The target was quinol monooxygenase from Halobacteria.

Target sequence: MWPELSKIVLHASFPIDPDRRDEALELVDDLVEQSQAEDGMIEYRATTDVQDSNVIRFFEQYEDAEAFESHTETAHFQEFEAALPDLLAGEPEVIRFDIDSATELEL

Starting binder sequence: QPSIALTIMVIIASVEYRLRKNNGDKEDLKELREILNNAEELLARWFIENGGADNPRTKRIYERYSSLLKAAKEKLKKKMQ

Modelled complex:
């Protein structure tokens, strides 16, 4: 039985309307910048998909569930939340991972 | 069970996207209505399990997402008319 105090990782994908892509990227750029300043934020990164540049992918890592919950109450999260339905060109996907550890491999 | 906020956000975004793409498929509209009703039940259960009205954070989150779900249901209702 694994402990409930594991770090949280999220992978999310948001297919964006090509006609609204520049608007979406500006909003996401602001979201990333402000999210990286939050307490308990380990990693907050957004990228585009190599095989479809209209898909925005988020990689997020939080110290714990409290940090993630606090993120969802921020103005920048709620601003993105409010805009998202009108920006979409496909169904979003979000997967949460509760992890025990993360190790950067030495090369 | 993860963040209720993220769960409801994804549900609403998905439902509203499918509403925009709906071309008169009544079965799809009924499915979307059921999804929103289930999201309301999920939010209500979360509220009770997280301290209800006695927890200011829980109350604030509930009020926000209850309002957003109601707005989504209004859009669906208009589409079904």
């Amino acid at each position: 039985m694994w402990p409930e105090l594991s770090k949280i990782v999220l992978h999310a994908s948001f297919p964006i309307d090509p006609d609204r892509r520049d608007e979406a990227l500006e909003l996401v750029d602001d979201l990333v910048e402000q999210s990286q300043a939050e307490d308990g934020m380990i990693e907050y990164r957004a990228t585009t998909d190599v095989q479809d540049s209209n898909v925005i992918r988020f990689f997020e890592q939080y110290e714990d569930a409290e940090a993630f919950e606090s993120h969802t109450e921020t103005a920048h999260f709620q601003e993105f939340e409010a805009a998202l339905p009108d920006l979409l060109a496909g169904e979003p996907e979000v997967i949460r991972f509760d992890i025990d550890s993360a190790t950067e491999l030495e090369l | 069970q993860p963040s209720i906020a993220l769960t409801i956000m994804v549900i609403i975004a998905s439902v509203e996207y499918r509403l925009r793409k709906n071309n008169g498929d009544k079965e799809d509209l009924k499915e979307l209505r059921e999804i929103l009703n289930n999201a309301e039940e999920l939010l209500a259960r979360w509220f009770i399990e997280n301290g209800g009205a006695d927890n200011p954070r829980t109350k604030r989150i509930y009020e926000r997402y209850s309002s957003l779900l109601k707005a989504a249901k209004e859009k669906l209702k208009k589409k079904m008319q």

All structures and binding changes described here were predicted by computation rather than measured.

The first trial, phenylalanine in place of binder Met9, was classified as enhancing predicted affinity. From the binder's first helix, methionine had rested against target Phe77, Glu81 and Leu84, and the ring exchanged Phe77 for Phe80. An aromatic side chain may have suited this largely hydrophobic patch well enough to outweigh losses nearby, including binder Arg18's salt bridge to target Glu91. This variant became the parent.

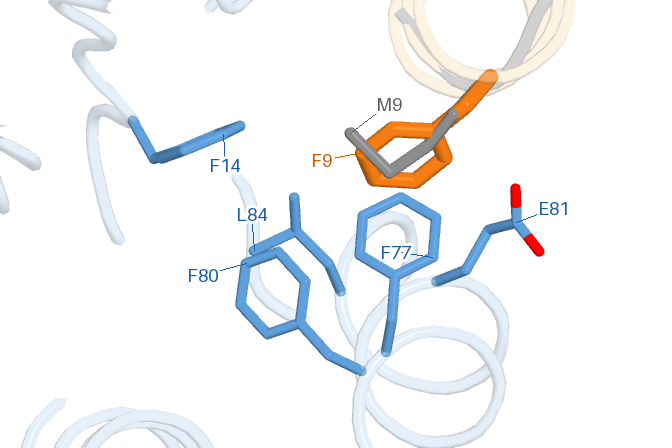
Phenylalanine (orange) in place of binder Met9 (gray), with target Phe14, Phe77, Phe80, Glu81 and Leu84 in blue. Here and below, any dashes link polar atoms that lie close in one sampled model; the description keeps to bonds found in a majority of the models.

After the second trial put valine in place of Phe9, lysine in place of Tyr17, tyrosine in place of Ile61 and glutamine in place of Tyr65, the binder was predicted to hold the target far more loosely than the parent did. It docked differently: binder residue 17 left the target's Leu88–Glu91 loop for Glu69 and Glu73, and binder residue 9 moved to target Phe68. Losing several aromatic anchors together may have unseated it.

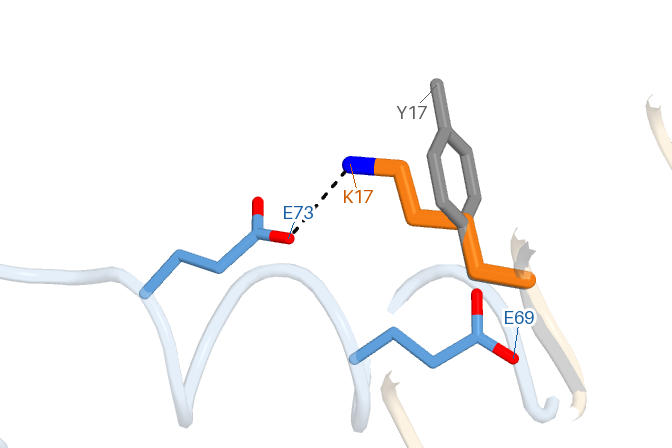
Lysine in place of binder Tyr17, with target Glu69 and Glu73 and the old binder overlaid on the new pose.

Were the binder to take leucine in place of Phe9, tyrosine in place of Arg20, leucine in place of Arg57 and isoleucine in place of Arg64, as in the third trial, the predicted result would be a large loss of binding. The arginines had supplied hydrogen bonds to the target backbone and salt bridges to its glutamates. The variant could not be placed reliably, so its contacts were unknown.

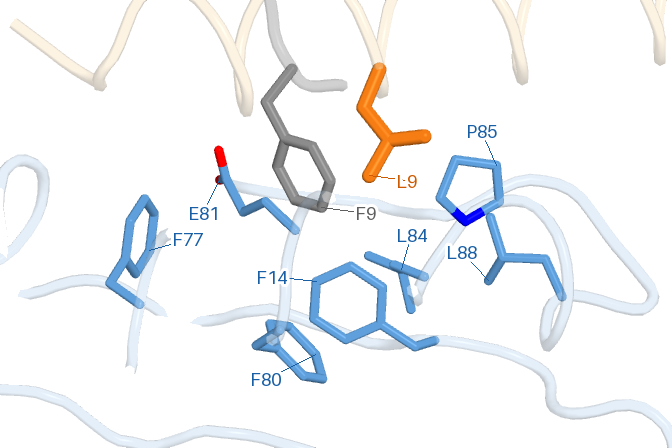
Leucine in place of binder Phe9, with target residues including Phe77, Phe80 and Leu84.

In the fourth trial, alanine in place of binder Val10 seemed unfavorable to predicted binding. Valine had reached from the first helix to Val94 on a target strand, whereas alanine only grazed target Pro92. A methyl group was presumably too short to maintain the hydrophobic contact, and valine was kept.

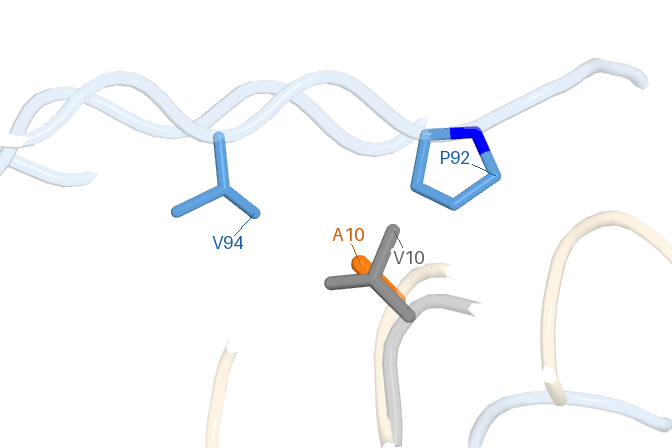
Alanine in place of binder Val10, with target Pro92 and Val94.

The fifth trial gave the binder glutamine in place of Leu6, asparagine in place of Tyr17, glutamate in place of Arg60 and arginine in place of Leu68, which, by prediction, probably impaired binding severely. No dependable arrangement of the complex emerged. In the parent, Leu6 had nestled among target Leu10, Phe68 and Val94, and Arg60 had paired with target Glu73. A polar amide and a reversed charge plausibly suited those sites poorly, although no replacement was isolated.

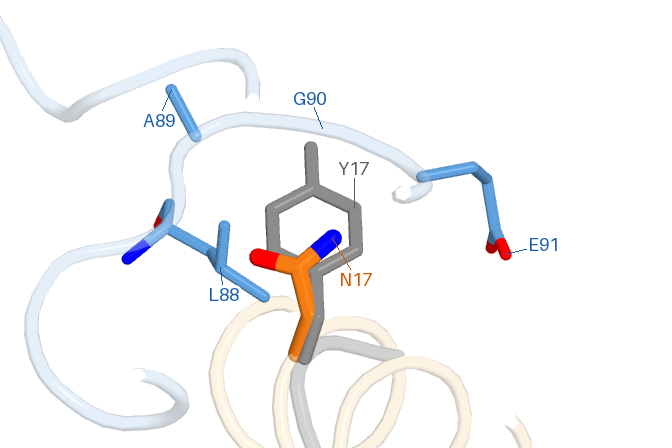
Asparagine in place of binder Tyr17, with target Leu88, Ala89, Gly90 and Glu91.

The sixth trial, asparagine in place of binder Arg64, was classified as reducing predicted affinity. Arginine, on the third helix, had lain against target Gln78 and formed a salt bridge with target Glu81. The shorter, neutral asparagine scarcely reached either, suggesting that length, charge or both mattered here.

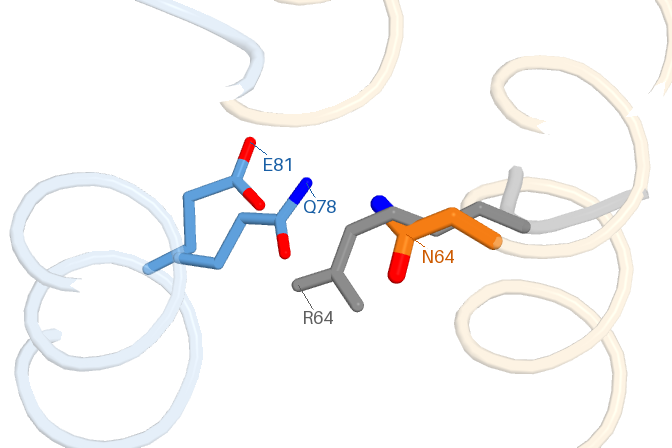
Asparagine in place of binder Arg64, with target Gln78 and Glu81.

After the seventh trial put alanine in place of Pro2, the binder was expected to hold the target about as tightly as the parent did. Both residues, in the binder's N-terminal loop, only brushed target Arg96, so there was apparently little to gain or lose. The parent stayed unchanged.

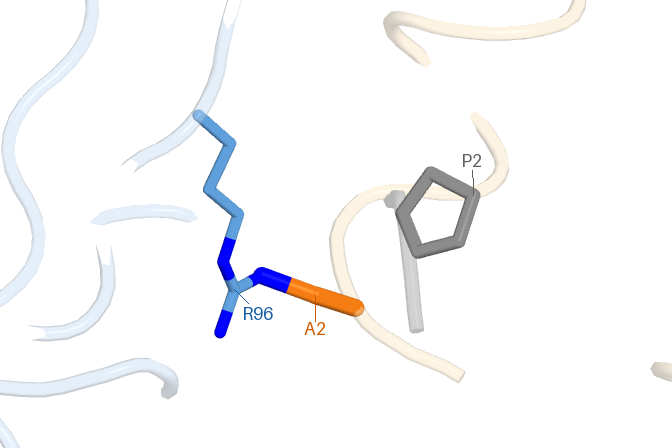
Alanine in place of binder Pro2, with target Arg96.

Were the binder to adopt the eighth trial's arginine in place of Ser3, serine in place of Arg18, tyrosine in place of Arg64 and asparagine in place of Tyr65, predicted binding would fall sharply. Binder Arg3 brought a positive charge close to target Arg96, while binder positions 64 and 65 gave up their salt bridge and hydrogen bond to target Glu81. Repulsion and lost polar pairing may both have contributed, despite a hydrogen bond from binder Ser18 to target Glu91.

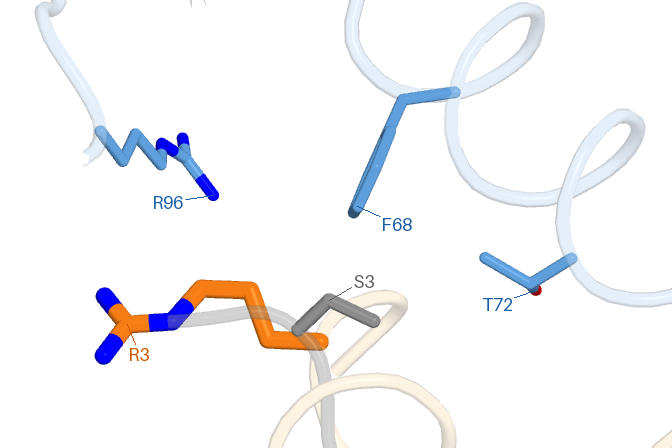
Arginine in place of binder Ser3, with target Phe68, Thr72 and Arg96.

In the ninth trial, isoleucine in place of binder Arg57 appeared unfavorable to modelled binding. This third-helix arginine had formed salt bridges with target Glu66, Glu69 and Glu73 and a hydrogen bond with Ser70. Isoleucine made no lasting contact, consistent with an acidic target helix that favored a long, positively charged partner.

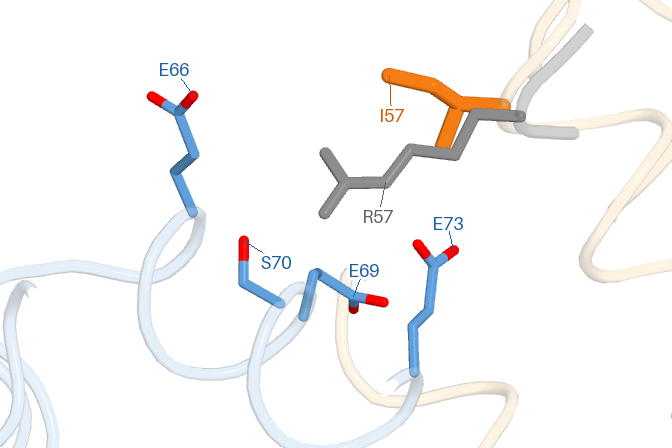
Isoleucine in place of binder Arg57, with target Glu66, Glu69, Ser70 and Glu73.

Leucine in place of binder Lys59, the tenth trial, probably made no difference to binding as computed. Although also on the third helix, neither side chain engaged the target consistently, which may explain why this charge was dispensable. The replacement was not carried forward.

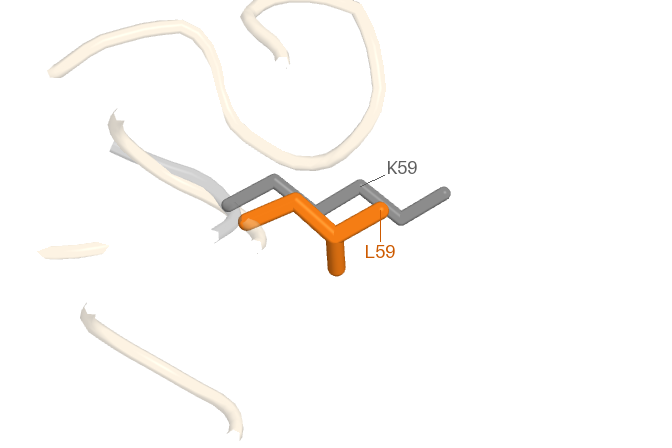
Leucine in place of binder Lys59, with no target residue near enough to be drawn.

The eleventh trial, phenylalanine in place of binder Tyr65, was classified as greatly reducing predicted affinity. The ring still lay against target Glu81, but without the hydroxyl it could not donate a hydrogen bond to that residue. The size of the loss from so small a change pointed to this bond as a key part of the interface.

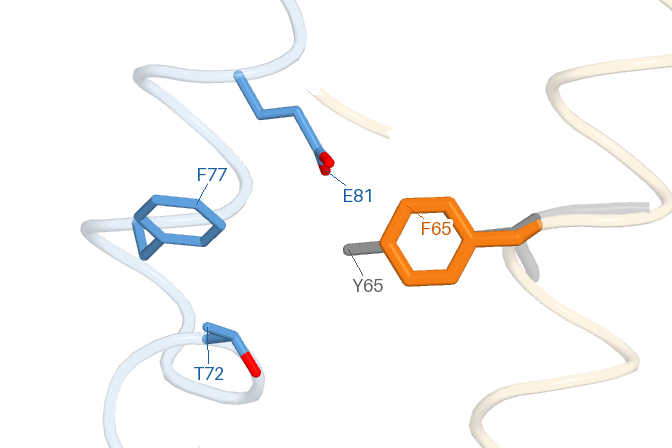
Phenylalanine in place of binder Tyr65, with target Thr72, Phe77 and Glu81.

After the twelfth trial put arginine in place of Phe9, tryptophan in place of Ala13 and asparagine in place of both Ile61 and Arg64, the binder's predicted hold was far looser than the parent's. Tryptophan spread across target residues including Phe14, Phe80 and Leu84, and binder Arg9 formed a salt bridge with target Glu81. However, binder positions 64 and 65 lost their bonds to that glutamate, and the new contacts apparently could not compensate.

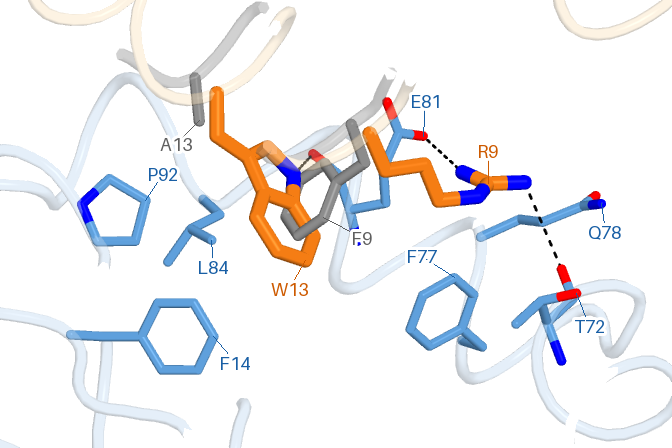
Tryptophan in place of binder Ala13 and arginine in place of binder Phe9, with target residues including Phe14, Phe77, Glu81 and Leu84.

Were the binder to carry leucine in place of Ala13, phenylalanine in place of both Arg64 and Tyr65, and arginine in place of Leu68, as in the thirteenth trial, a large loss of binding would be expected. Binder Leu13 added hydrophobic contacts, and binder Arg68 paired with target Glu81. The original polar bonds to Glu81 were again gone, and removing the Tyr65 hydroxyl had already been very costly alone.

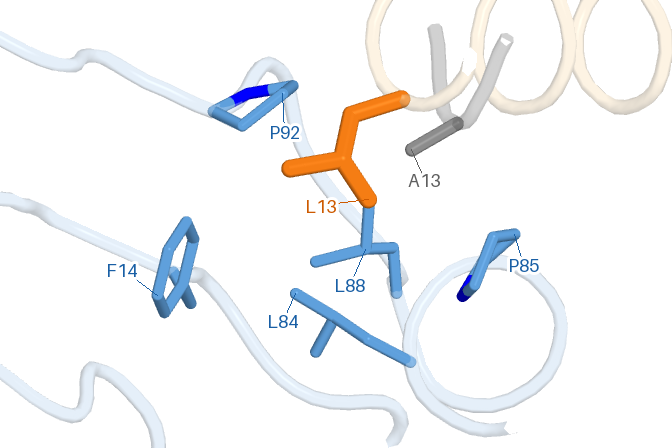
Leucine in place of binder Ala13, with target Phe14, Leu84, Pro85, Leu88 and Pro92.

In the fourteenth trial, the parent received serine in place of Gln1, alanine in place of Pro2, lysine in place of Glu34 and lysine in place of Ile61, which together seemed favorable to predicted binding. Isoleucine had simply leaned on target Glu73, whereas binder Lys61 formed salt bridges with target Glu69 and Glu73 and a hydrogen bond with Thr72. Binder Arg60 meanwhile released target Glu73. A hydrogen bond to target Arg96 was lost at binder position 1 and gained at Ser3, and position 34 stayed out of the interface. Better charge matching at position 61 was a plausible explanation, but it was not tested alone. This variant became the parent, with all four replacements.

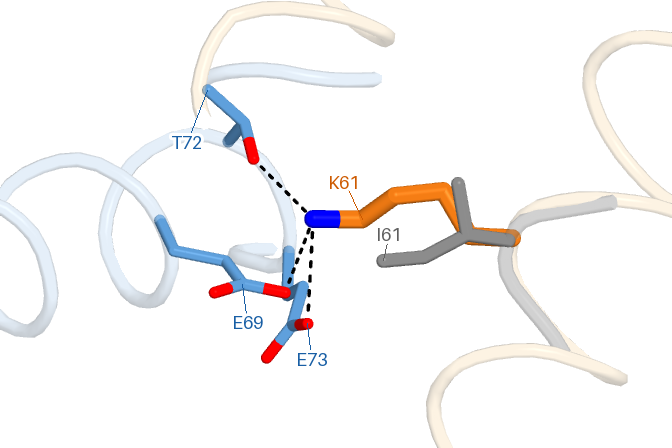
Lysine in place of binder Ile61, with target Glu69, Thr72 and Glu73.

Phenylalanine in place of binder Ser3, the fifteenth trial, probably left binding about the same, according to the prediction. Serine's hydrogen bond to target Arg96 gave way to ring contacts with target Phe68 and Arg96, while binder Ala13 and Ser14 lost some packing. Gains and losses may have cancelled, and serine was retained.

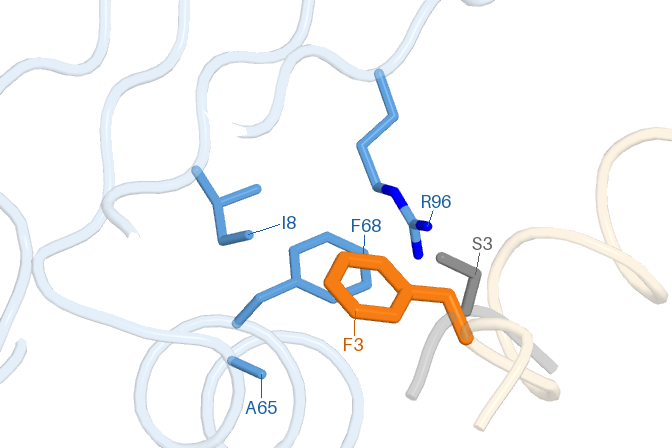
Phenylalanine in place of binder Ser3, with target Ile8, Ala65, Phe68 and Arg96.

The sixteenth trial, a binder with leucine in place of Ala2, methionine in place of Phe9, tryptophan in place of Tyr17 and tyrosine in place of Arg57, was classified as strongly reducing predicted affinity. Tryptophan preserved the contacts with the target loop. Binder Tyr57 formed a hydrogen bond with target Glu69 but could make no salt bridges, and binder Met9 exchanged target Phe80 for Phe77. Earlier single replacements made positions 9 and 57 the likelier causes, although their shares were unresolved.

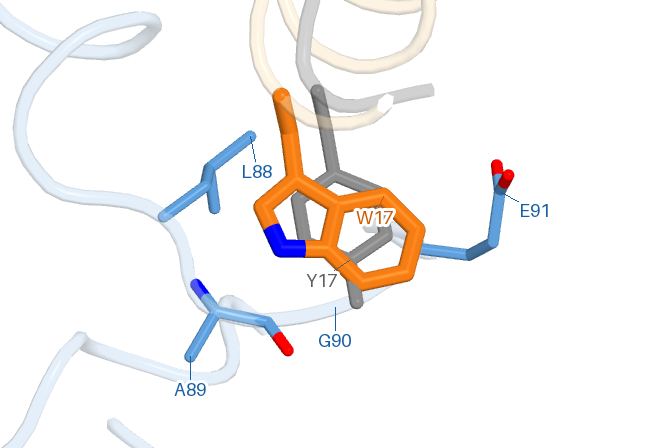
Tryptophan in place of binder Tyr17, with target Leu88, Ala89, Gly90 and Glu91.

After the seventeenth trial put phenylalanine in place of Tyr17, the binder was predicted to grip the target about as firmly as the parent did. The ring still covered the target's Leu88–Glu91 loop, losing only the hydrogen bond to the Ala89 backbone. Here, unlike at binder position 65, the hydroxyl appeared dispensable. The parent was kept.

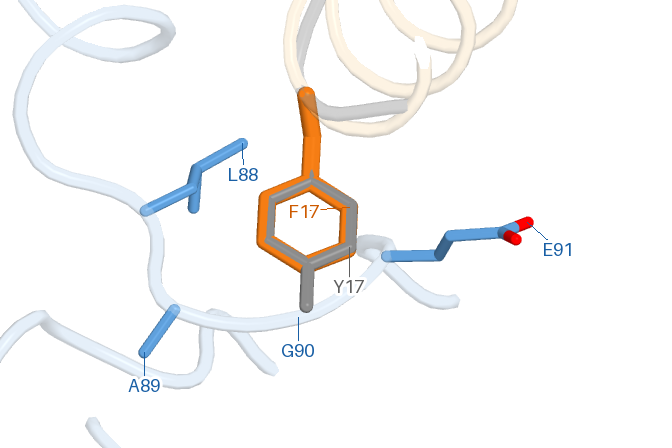
Phenylalanine in place of binder Tyr17, with target Leu88, Ala89, Gly90 and Glu91.

The best design came from the fourteenth trial and was predicted to bind far better than the starting binder, from which it differed by Ser1, Ala2, Phe9, Lys34 and Lys61.

Final binder sequence: SASIALTIFVIIASVEYRLRKNNGDKEDLKELRKILNNAEELLARWFIENGGADNPRTKRKYERYSSLLKAAKEKLKKKMQ

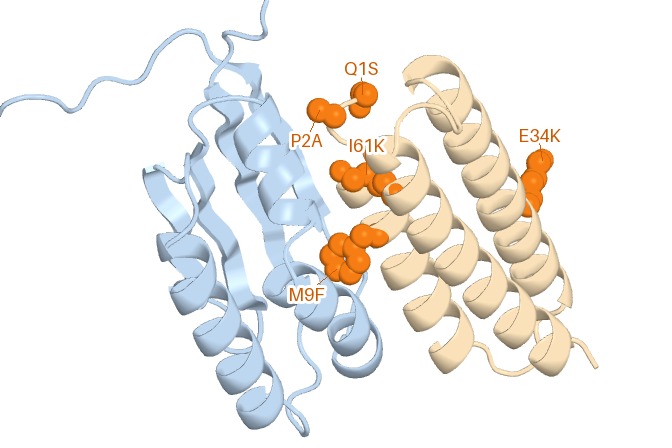
The final complex, with the target pale blue, the binder pale orange and the side chains that differ from the start shown as orange spheres.

Overall, the predictions favored hydrophobic contacts from the binder's first helix. Phenylalanine was preferred to methionine at position 9, against target Phe14, Phe80 and Leu84, and valine to alanine at position 10, against target Val94. Binder Leu6 also occupied a hydrophobic site, though it was never varied alone, and either tyrosine or phenylalanine served at position 17 over the target loop.

From the binder's third helix, the predictions favored long cationic side chains and hydrogen-bond donors: Arg57, and possibly Lys61, facing target Glu69 and Glu73, and Arg64 and especially the Tyr65 hydroxyl facing target Glu81. Binder positions 2, 3 and 59 tolerated the single replacements tried. The changes to avoid were shrinking binder Val10, removing the charge of Arg57 or Arg64, removing the Tyr65 hydroxyl and, less certainly, placing a positive charge beside target Arg96. Extra bulk at binder position 13 did not rescue predicted binding in designs that had lost the original bonds to target Glu81.